# Tuning a nanobody against an SRPBCC domain-containing protein

The target, an SRPBCC domain-containing protein from Weeksellaceae: MKELKFSIIIEASPQKVWDALWNQDSYSQWTSAFQQGSRYEGSLDEGSIVRMFDAGNNGMYNLVLVNKPFREMKFRHLGWLHNGAEDPQDWTDSTETYLLQTLNSTTELTVLVNALEEFVGFFISRMPEALKQIKILAEK

The starting binder, a nanobody: QVQLVESGGGLVQAEGSLRLSCLVSGDVPYILEIGWYRQAPGKQREFVARIDIYNAKDYADSVRGRFTISKDNSKKTLYLQMGSLQPEDTAVYYCRLESDDVYWGQGTQVTVSS

The site spans the target's helical Phe119, Gly121, Phe122, Ser125 and Arg126, its strand residues Trp80 and His82, and its loop residues Gln35, Asp54, Asn58 and Gly59. The binder approaches with its CDR1 and CDR2 loops.

Numbering is sequential along each chain, not by an antibody scheme. Every structure and binding effect described here is computed rather than measured. The starting design is the first running best.

## 1. Y30F

Problem: Binder Tyr30, in CDR1, lies against target Gly121, Phe122, Ser125 and Arg126, hydrogen-bonding to the arginine. What does Y30F do?

Solution: It is computed to be favorable and becomes the running best. The ring keeps its neighbors but loses the hydrogen bond. Binder Asp100 gains a salt bridge to target Arg126, which may more than compensate.

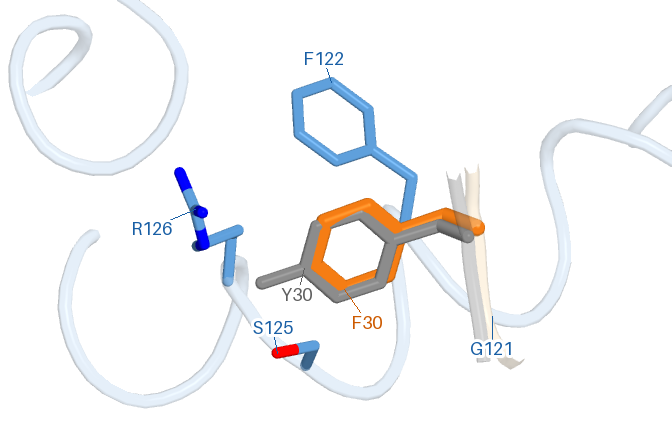
Y30F beside target Gly121, Phe122, Ser125 and Arg126, with the old side chain gray, the new one orange and target residues blue. Here and below, any dashes link polar atoms that lie close in one sampled model; some don't hold up in repeat predictions, and the text doesn't count them.

## 2. L32Y

Problem: Binder Leu32, in CDR1, touches target Phe122. How does L32Y fare?

Solution: It is computed to be about neutral and is not kept. Tyr32 retains target Phe122 and hydrogen-bonds to Gln35. Contacts shift elsewhere, and losses such as binder Phe30 leaving target Arg126 may offset the gains.

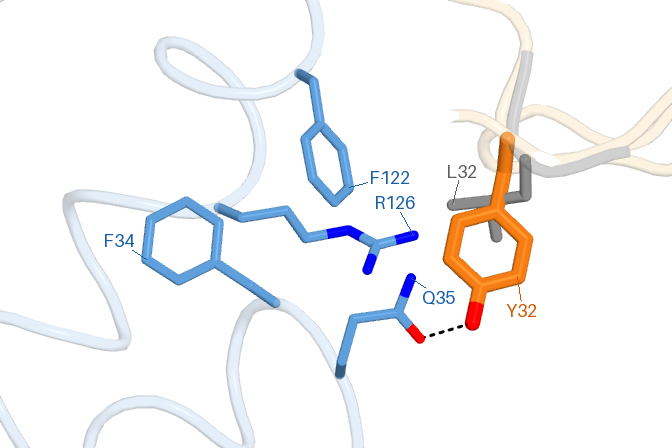
L32Y near target Gln35 and Phe122.

## 3. F30W+Y54I

Problem: Binder Phe30 covers the target helix around Gly121. Binder Tyr54, in CDR2, touches target Asp54, Asn58, Gly59, Met60 and Trp80, with a backbone hydrogen bond to His82. What follows from F30W+Y54I?

Solution: The pair is computed to be strongly unfavorable and is dropped. No reliable binding arrangement emerges, so contacts cannot show which replacement is responsible.

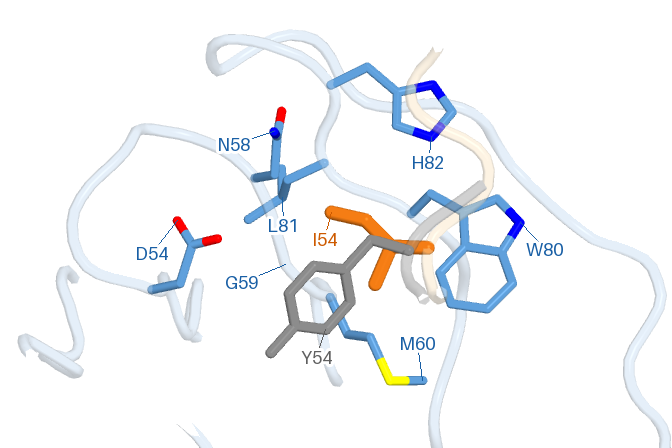
Y54I overlaid on the earlier pose, near target Gly59, Met60 and Trp80.

## 4. P29D+F30Y

Problem: Binder Pro29 grazes target Gly121 and Phe122, beside binder Phe30 on the same helix. What is the effect of P29D+F30Y?

Solution: This variant is computed to be strongly unfavorable and is set aside. Asp29 only brushes target Gly121, while Tyr30 hydrogen-bonds to target Ser125 and leaves Arg126. Beyond undoing the first replacement, the pair may loosen CDR1 by removing its rigid proline.

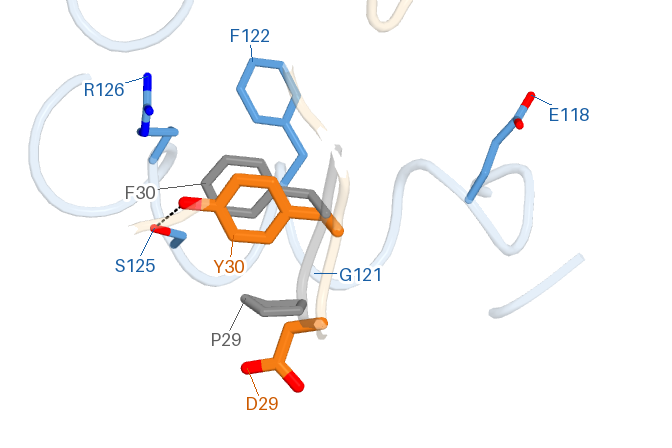
P29D+F30Y near target Gly121, Phe122 and Ser125.

## 5. D52N+N55Q

Problem: In CDR2, binder Asp52 sits close to target Asp54, and binder Asn55 rests against target Trp80. How does D52N+N55Q compare with the running best?

Solution: The pair is computed to be favorable, and both replacements carry forward. Asn52 lightly contacts target Asp54 and Asn58, while Gln55 stays on target Trp80. Binder Tyr54 and Asp100 gain hydrogen bonds to target Gln35 and Ser125, respectively. Relief of repulsion between two negative charges is plausible, though neither replacement is tested alone.

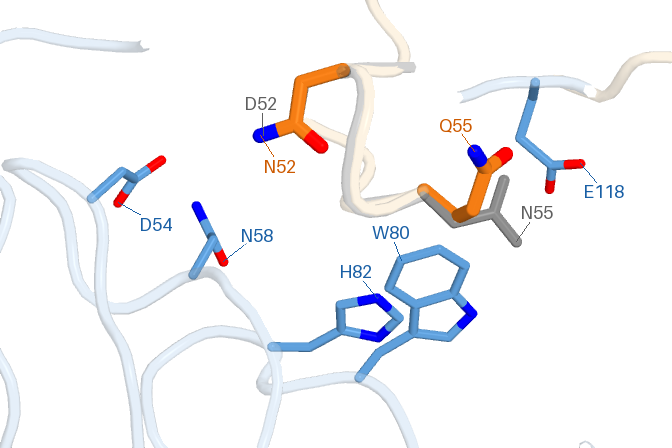
D52N+N55Q near target Asp54, Asn58 and Trp80.

## 6. Y54F

Problem: Binder Tyr54 now hydrogen-bonds to target Gln35 and sits among Asp54, Asn58, Gly59, Trp80 and Phe119. What happens with Y54F?

Solution: The effect is computed to be roughly neutral, so the running best stands. Phe54 loses the bond to target Gln35, keeps its other neighbors and adds Met60. The hydroxyl appears dispensable.

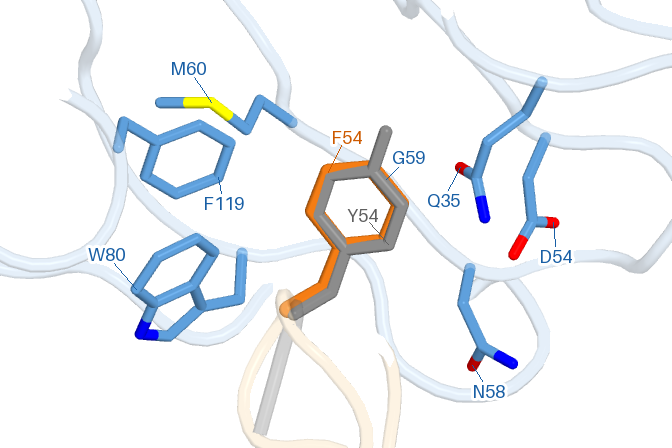
Y54F near target Gln35, Met60 and Trp80.

## 7. I53Y+A56S

Problem: In CDR2, binder Ile53 touches target Phe119 and Phe122, and binder Ala56 meets target Asn58 and His82. What does I53Y+A56S do?

Solution: It is computed to be strongly unfavorable and is discarded, with no dependable placement on the target. Tyrosine might crowd the two phenylalanines, but serine could also contribute.

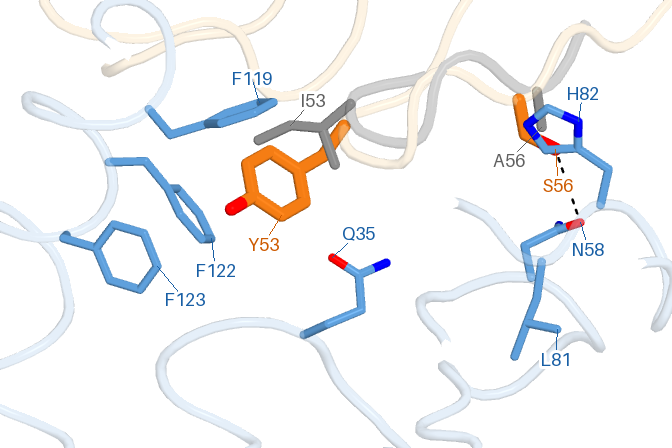
I53Y+A56S near target Asn58, His82, Phe119 and Phe122.

## 8. F30L+L32Y

Problem: Binder Phe30 lies over target Gly121, Phe122 and Ser125, and binder Leu32 also touches that phenylalanine. How does F30L+L32Y fare?

Solution: The combination is computed to be strongly unfavorable and is not kept. Its bound position is uncertain. Because L32Y was about neutral in an earlier design, losing the ring at position 30 is the likelier cause.

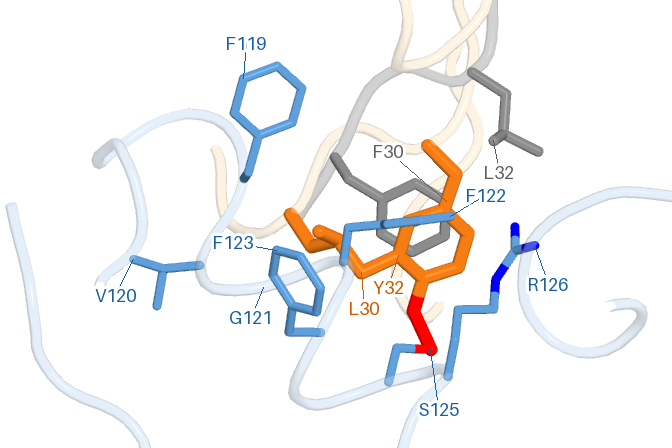
F30L+L32Y near target Gly121, Phe122 and Ser125.

## 9. F30T+Y54I

Problem: Binder Phe30 meets the target helix at Gly121, while binder Tyr54 lies by target Gly59 and Trp80. What comes of F30T+Y54I?

Solution: The running best stays, as this pair is computed to be strongly unfavorable. No trustworthy complex results. Smaller, branched side chains may cover less surface than the rings, but their effects cannot be separated here.

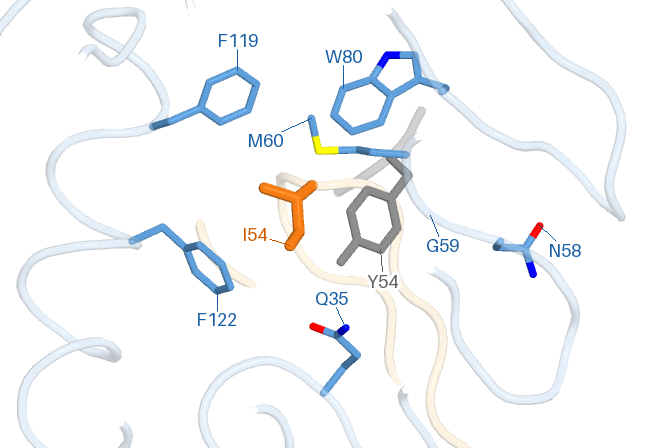
Y54I near target Gly59, Trp80 and Phe119.

## 10. F30Y+Y54L

Problem: The same binder rings, Phe30 and Tyr54, touch target Phe122 and Phe119, respectively. What about F30Y+Y54L?

Solution: This too is computed to be strongly unfavorable and is dropped, without a well-defined complex. Tyrosine already trailed phenylalanine at position 30, and losing the flat ring at 54 may add to the cost.

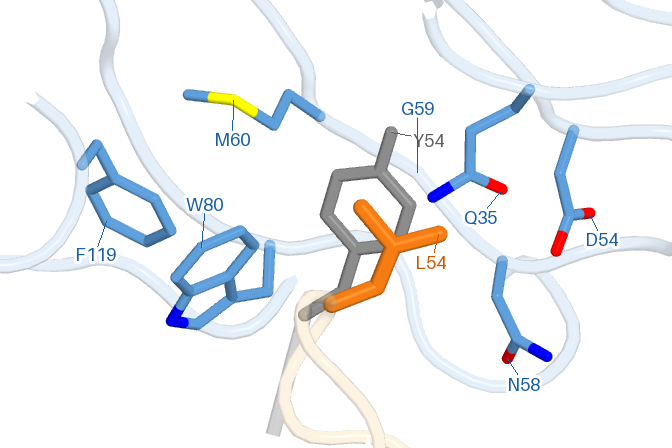
Y54L near target Gly59, Trp80 and Phe119.

## 11. Y54S+Q55L

Problem: Binder Tyr54 and Gln55 both contact target Trp80, and the tyrosine also reaches the target loops. What does Y54S+Q55L change?

Solution: It is computed to be strongly unfavorable and is left behind. Ser54 keeps only target Trp80 and the backbone bond to His82, while Leu55 merely skims both. Serine probably leaves the ring's space unfilled, though leucine may share the blame.

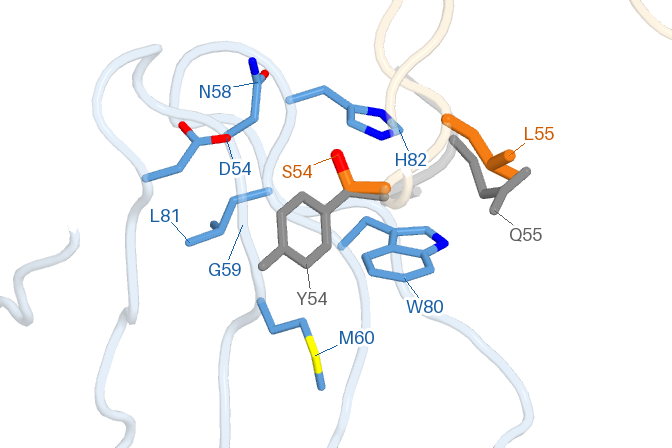
Y54S+Q55L near target Gly59, Trp80 and His82.

## 12. N52T+Q55P

Problem: Binder Asn52 brushes target Asp54 and Asn58, and binder Gln55 leans on target Trp80. How does N52T+Q55P compare?

Solution: Together the replacements are computed to be strongly unfavorable, and neither is kept. Thr52 has no consistent partner, while Pro55 still meets target Trp80. Binder Tyr54 and Ala56 lose target Asp54 and Asn58, respectively, suggesting a distorted CDR2.

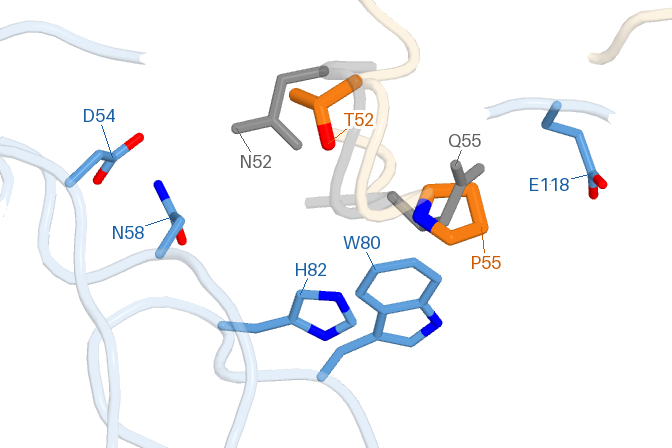
N52T+Q55P near target Asp54, Asn58 and Trp80.

## 13. F30L

Problem: Binder Phe30 spans target Gly121, Phe122 and Ser125. What does F30L do alone?

Solution: It is computed to be strongly unfavorable and is rejected. The binder has no reliable placement, and this replacement alone could account for variant 8. Glycine leaves the helix backbone exposed, and a flat ring probably covers that surface better than leucine.

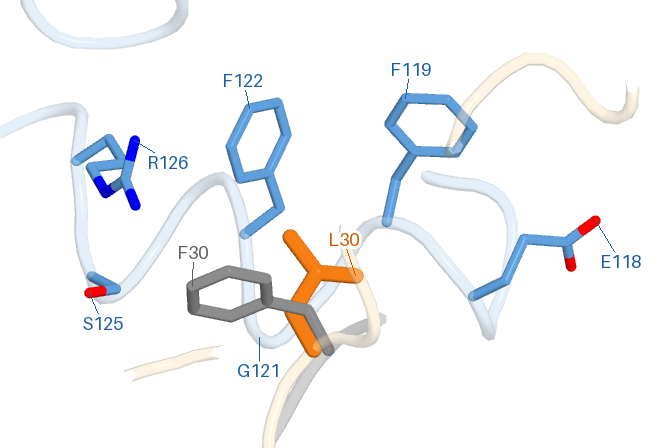
F30L overlaid on the earlier pose, near target Gly121, Phe122 and Ser125.

## 14. F30T+N52D

Problem: Binder Phe30 rests on the helix around target Gly121, and binder Asn52 grazes target Asp54 and Asn58. What results from F30T+N52D?

Solution: The variant is computed to be strongly unfavorable and is dropped. Its contacts are unresolved, but both ring loss and renewed charge repulsion are plausible causes.

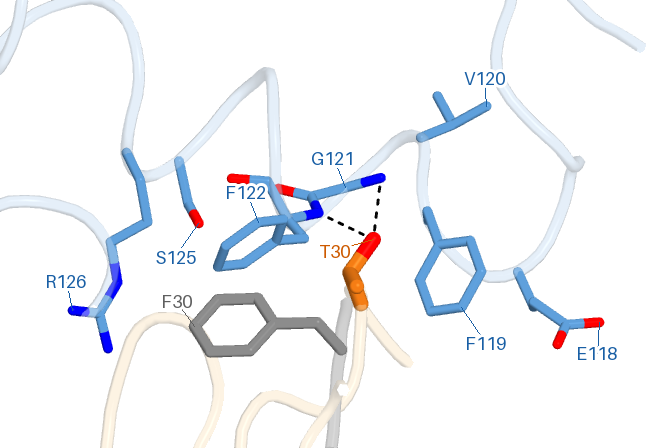
F30T near target Gly121, Phe122 and Ser125.

## 15. L32F+Y54F

Problem: Binder Leu32 touches target Phe122, and binder Tyr54 hydrogen-bonds to target Gln35 while resting on Trp80. How does L32F+Y54F fare?

Solution: It is computed to be favorable and becomes the running best. Phe32 contacts target Gln35 and Phe122, while Phe54 meets target Gly59, Met60, Trp80 and Phe119. Since Y54F alone was about neutral, the gain likely comes from L32F or the pairing. Tyrosine at 32 brought no gain earlier, so a ring alone seems insufficient, and omitting the hydroxyl may matter.

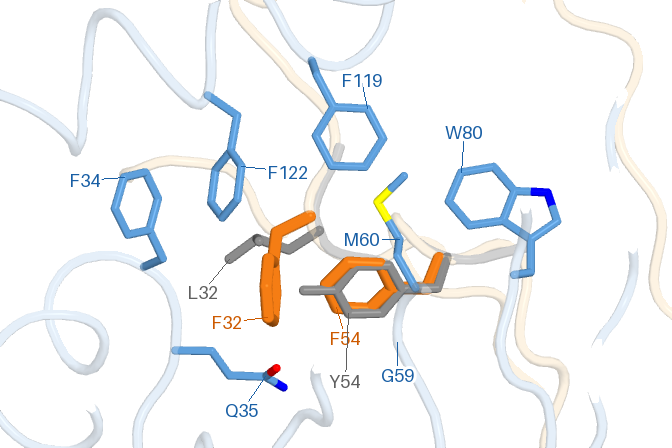
L32F+Y54F near target Gln35, Met60, Trp80 and Phe122.

## 16. F54I

Problem: Binder Phe54 sits among target Gly59, Met60, Trp80 and Phe119. What is the effect of F54I?

Solution: It is computed to be strongly unfavorable, so phenylalanine stays. Ile54 trades target Met60 for Asn58 and keeps the rest, including the backbone bond to His82. That small change hardly explains the drop; a flat ring may simply fit more closely.

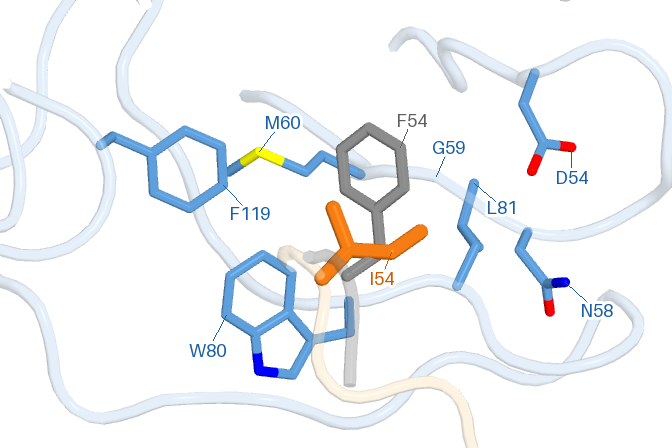
F54I near target Asn58, Met60 and Trp80.

## What this target wants

The overall best carries Y30F+L32F+D52N+Y54F+N55Q and is computed to be far more favorable than the start.

Its sequence: QVQLVESGGGLVQAEGSLRLSCLVSGDVPFIFEIGWYRQAPGKQREFVARINIFQAKDYADSVRGRFTISKDNSKKTLYLQMGSLQPEDTAVYYCRLESDDVYWGQGTQVTVSS

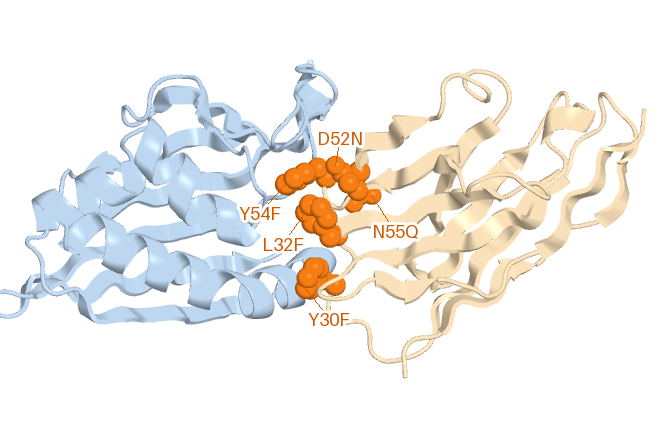
The final complex, with the target pale blue, the binder pale orange and side chains that differ from the start as orange spheres.

The predictions favor phenylalanine at binder position 30, over target Gly121, Phe122 and Ser125, and at binder position 32, against target Gln35 and Phe122. They favor phenylalanine or tyrosine at binder position 54, beside target Gly59, Trp80 and Phe119, with a backbone bond to His82.

Around these rings, the favored design keeps hydrophobic Ile53 against target Phe119 and Phe122, and acidic Asp100, in CDR3, paired with target Ser125 and Arg126. Neutral amides at binder positions 52 and 55 are favored as a pair.

The predictions argue against nonaromatic side chains at binder positions 30 and 54. More tentatively, since the evidence comes from paired replacements, they discourage negative charge at 29 or 52, extra bulk at 30 or 53, and proline at 55.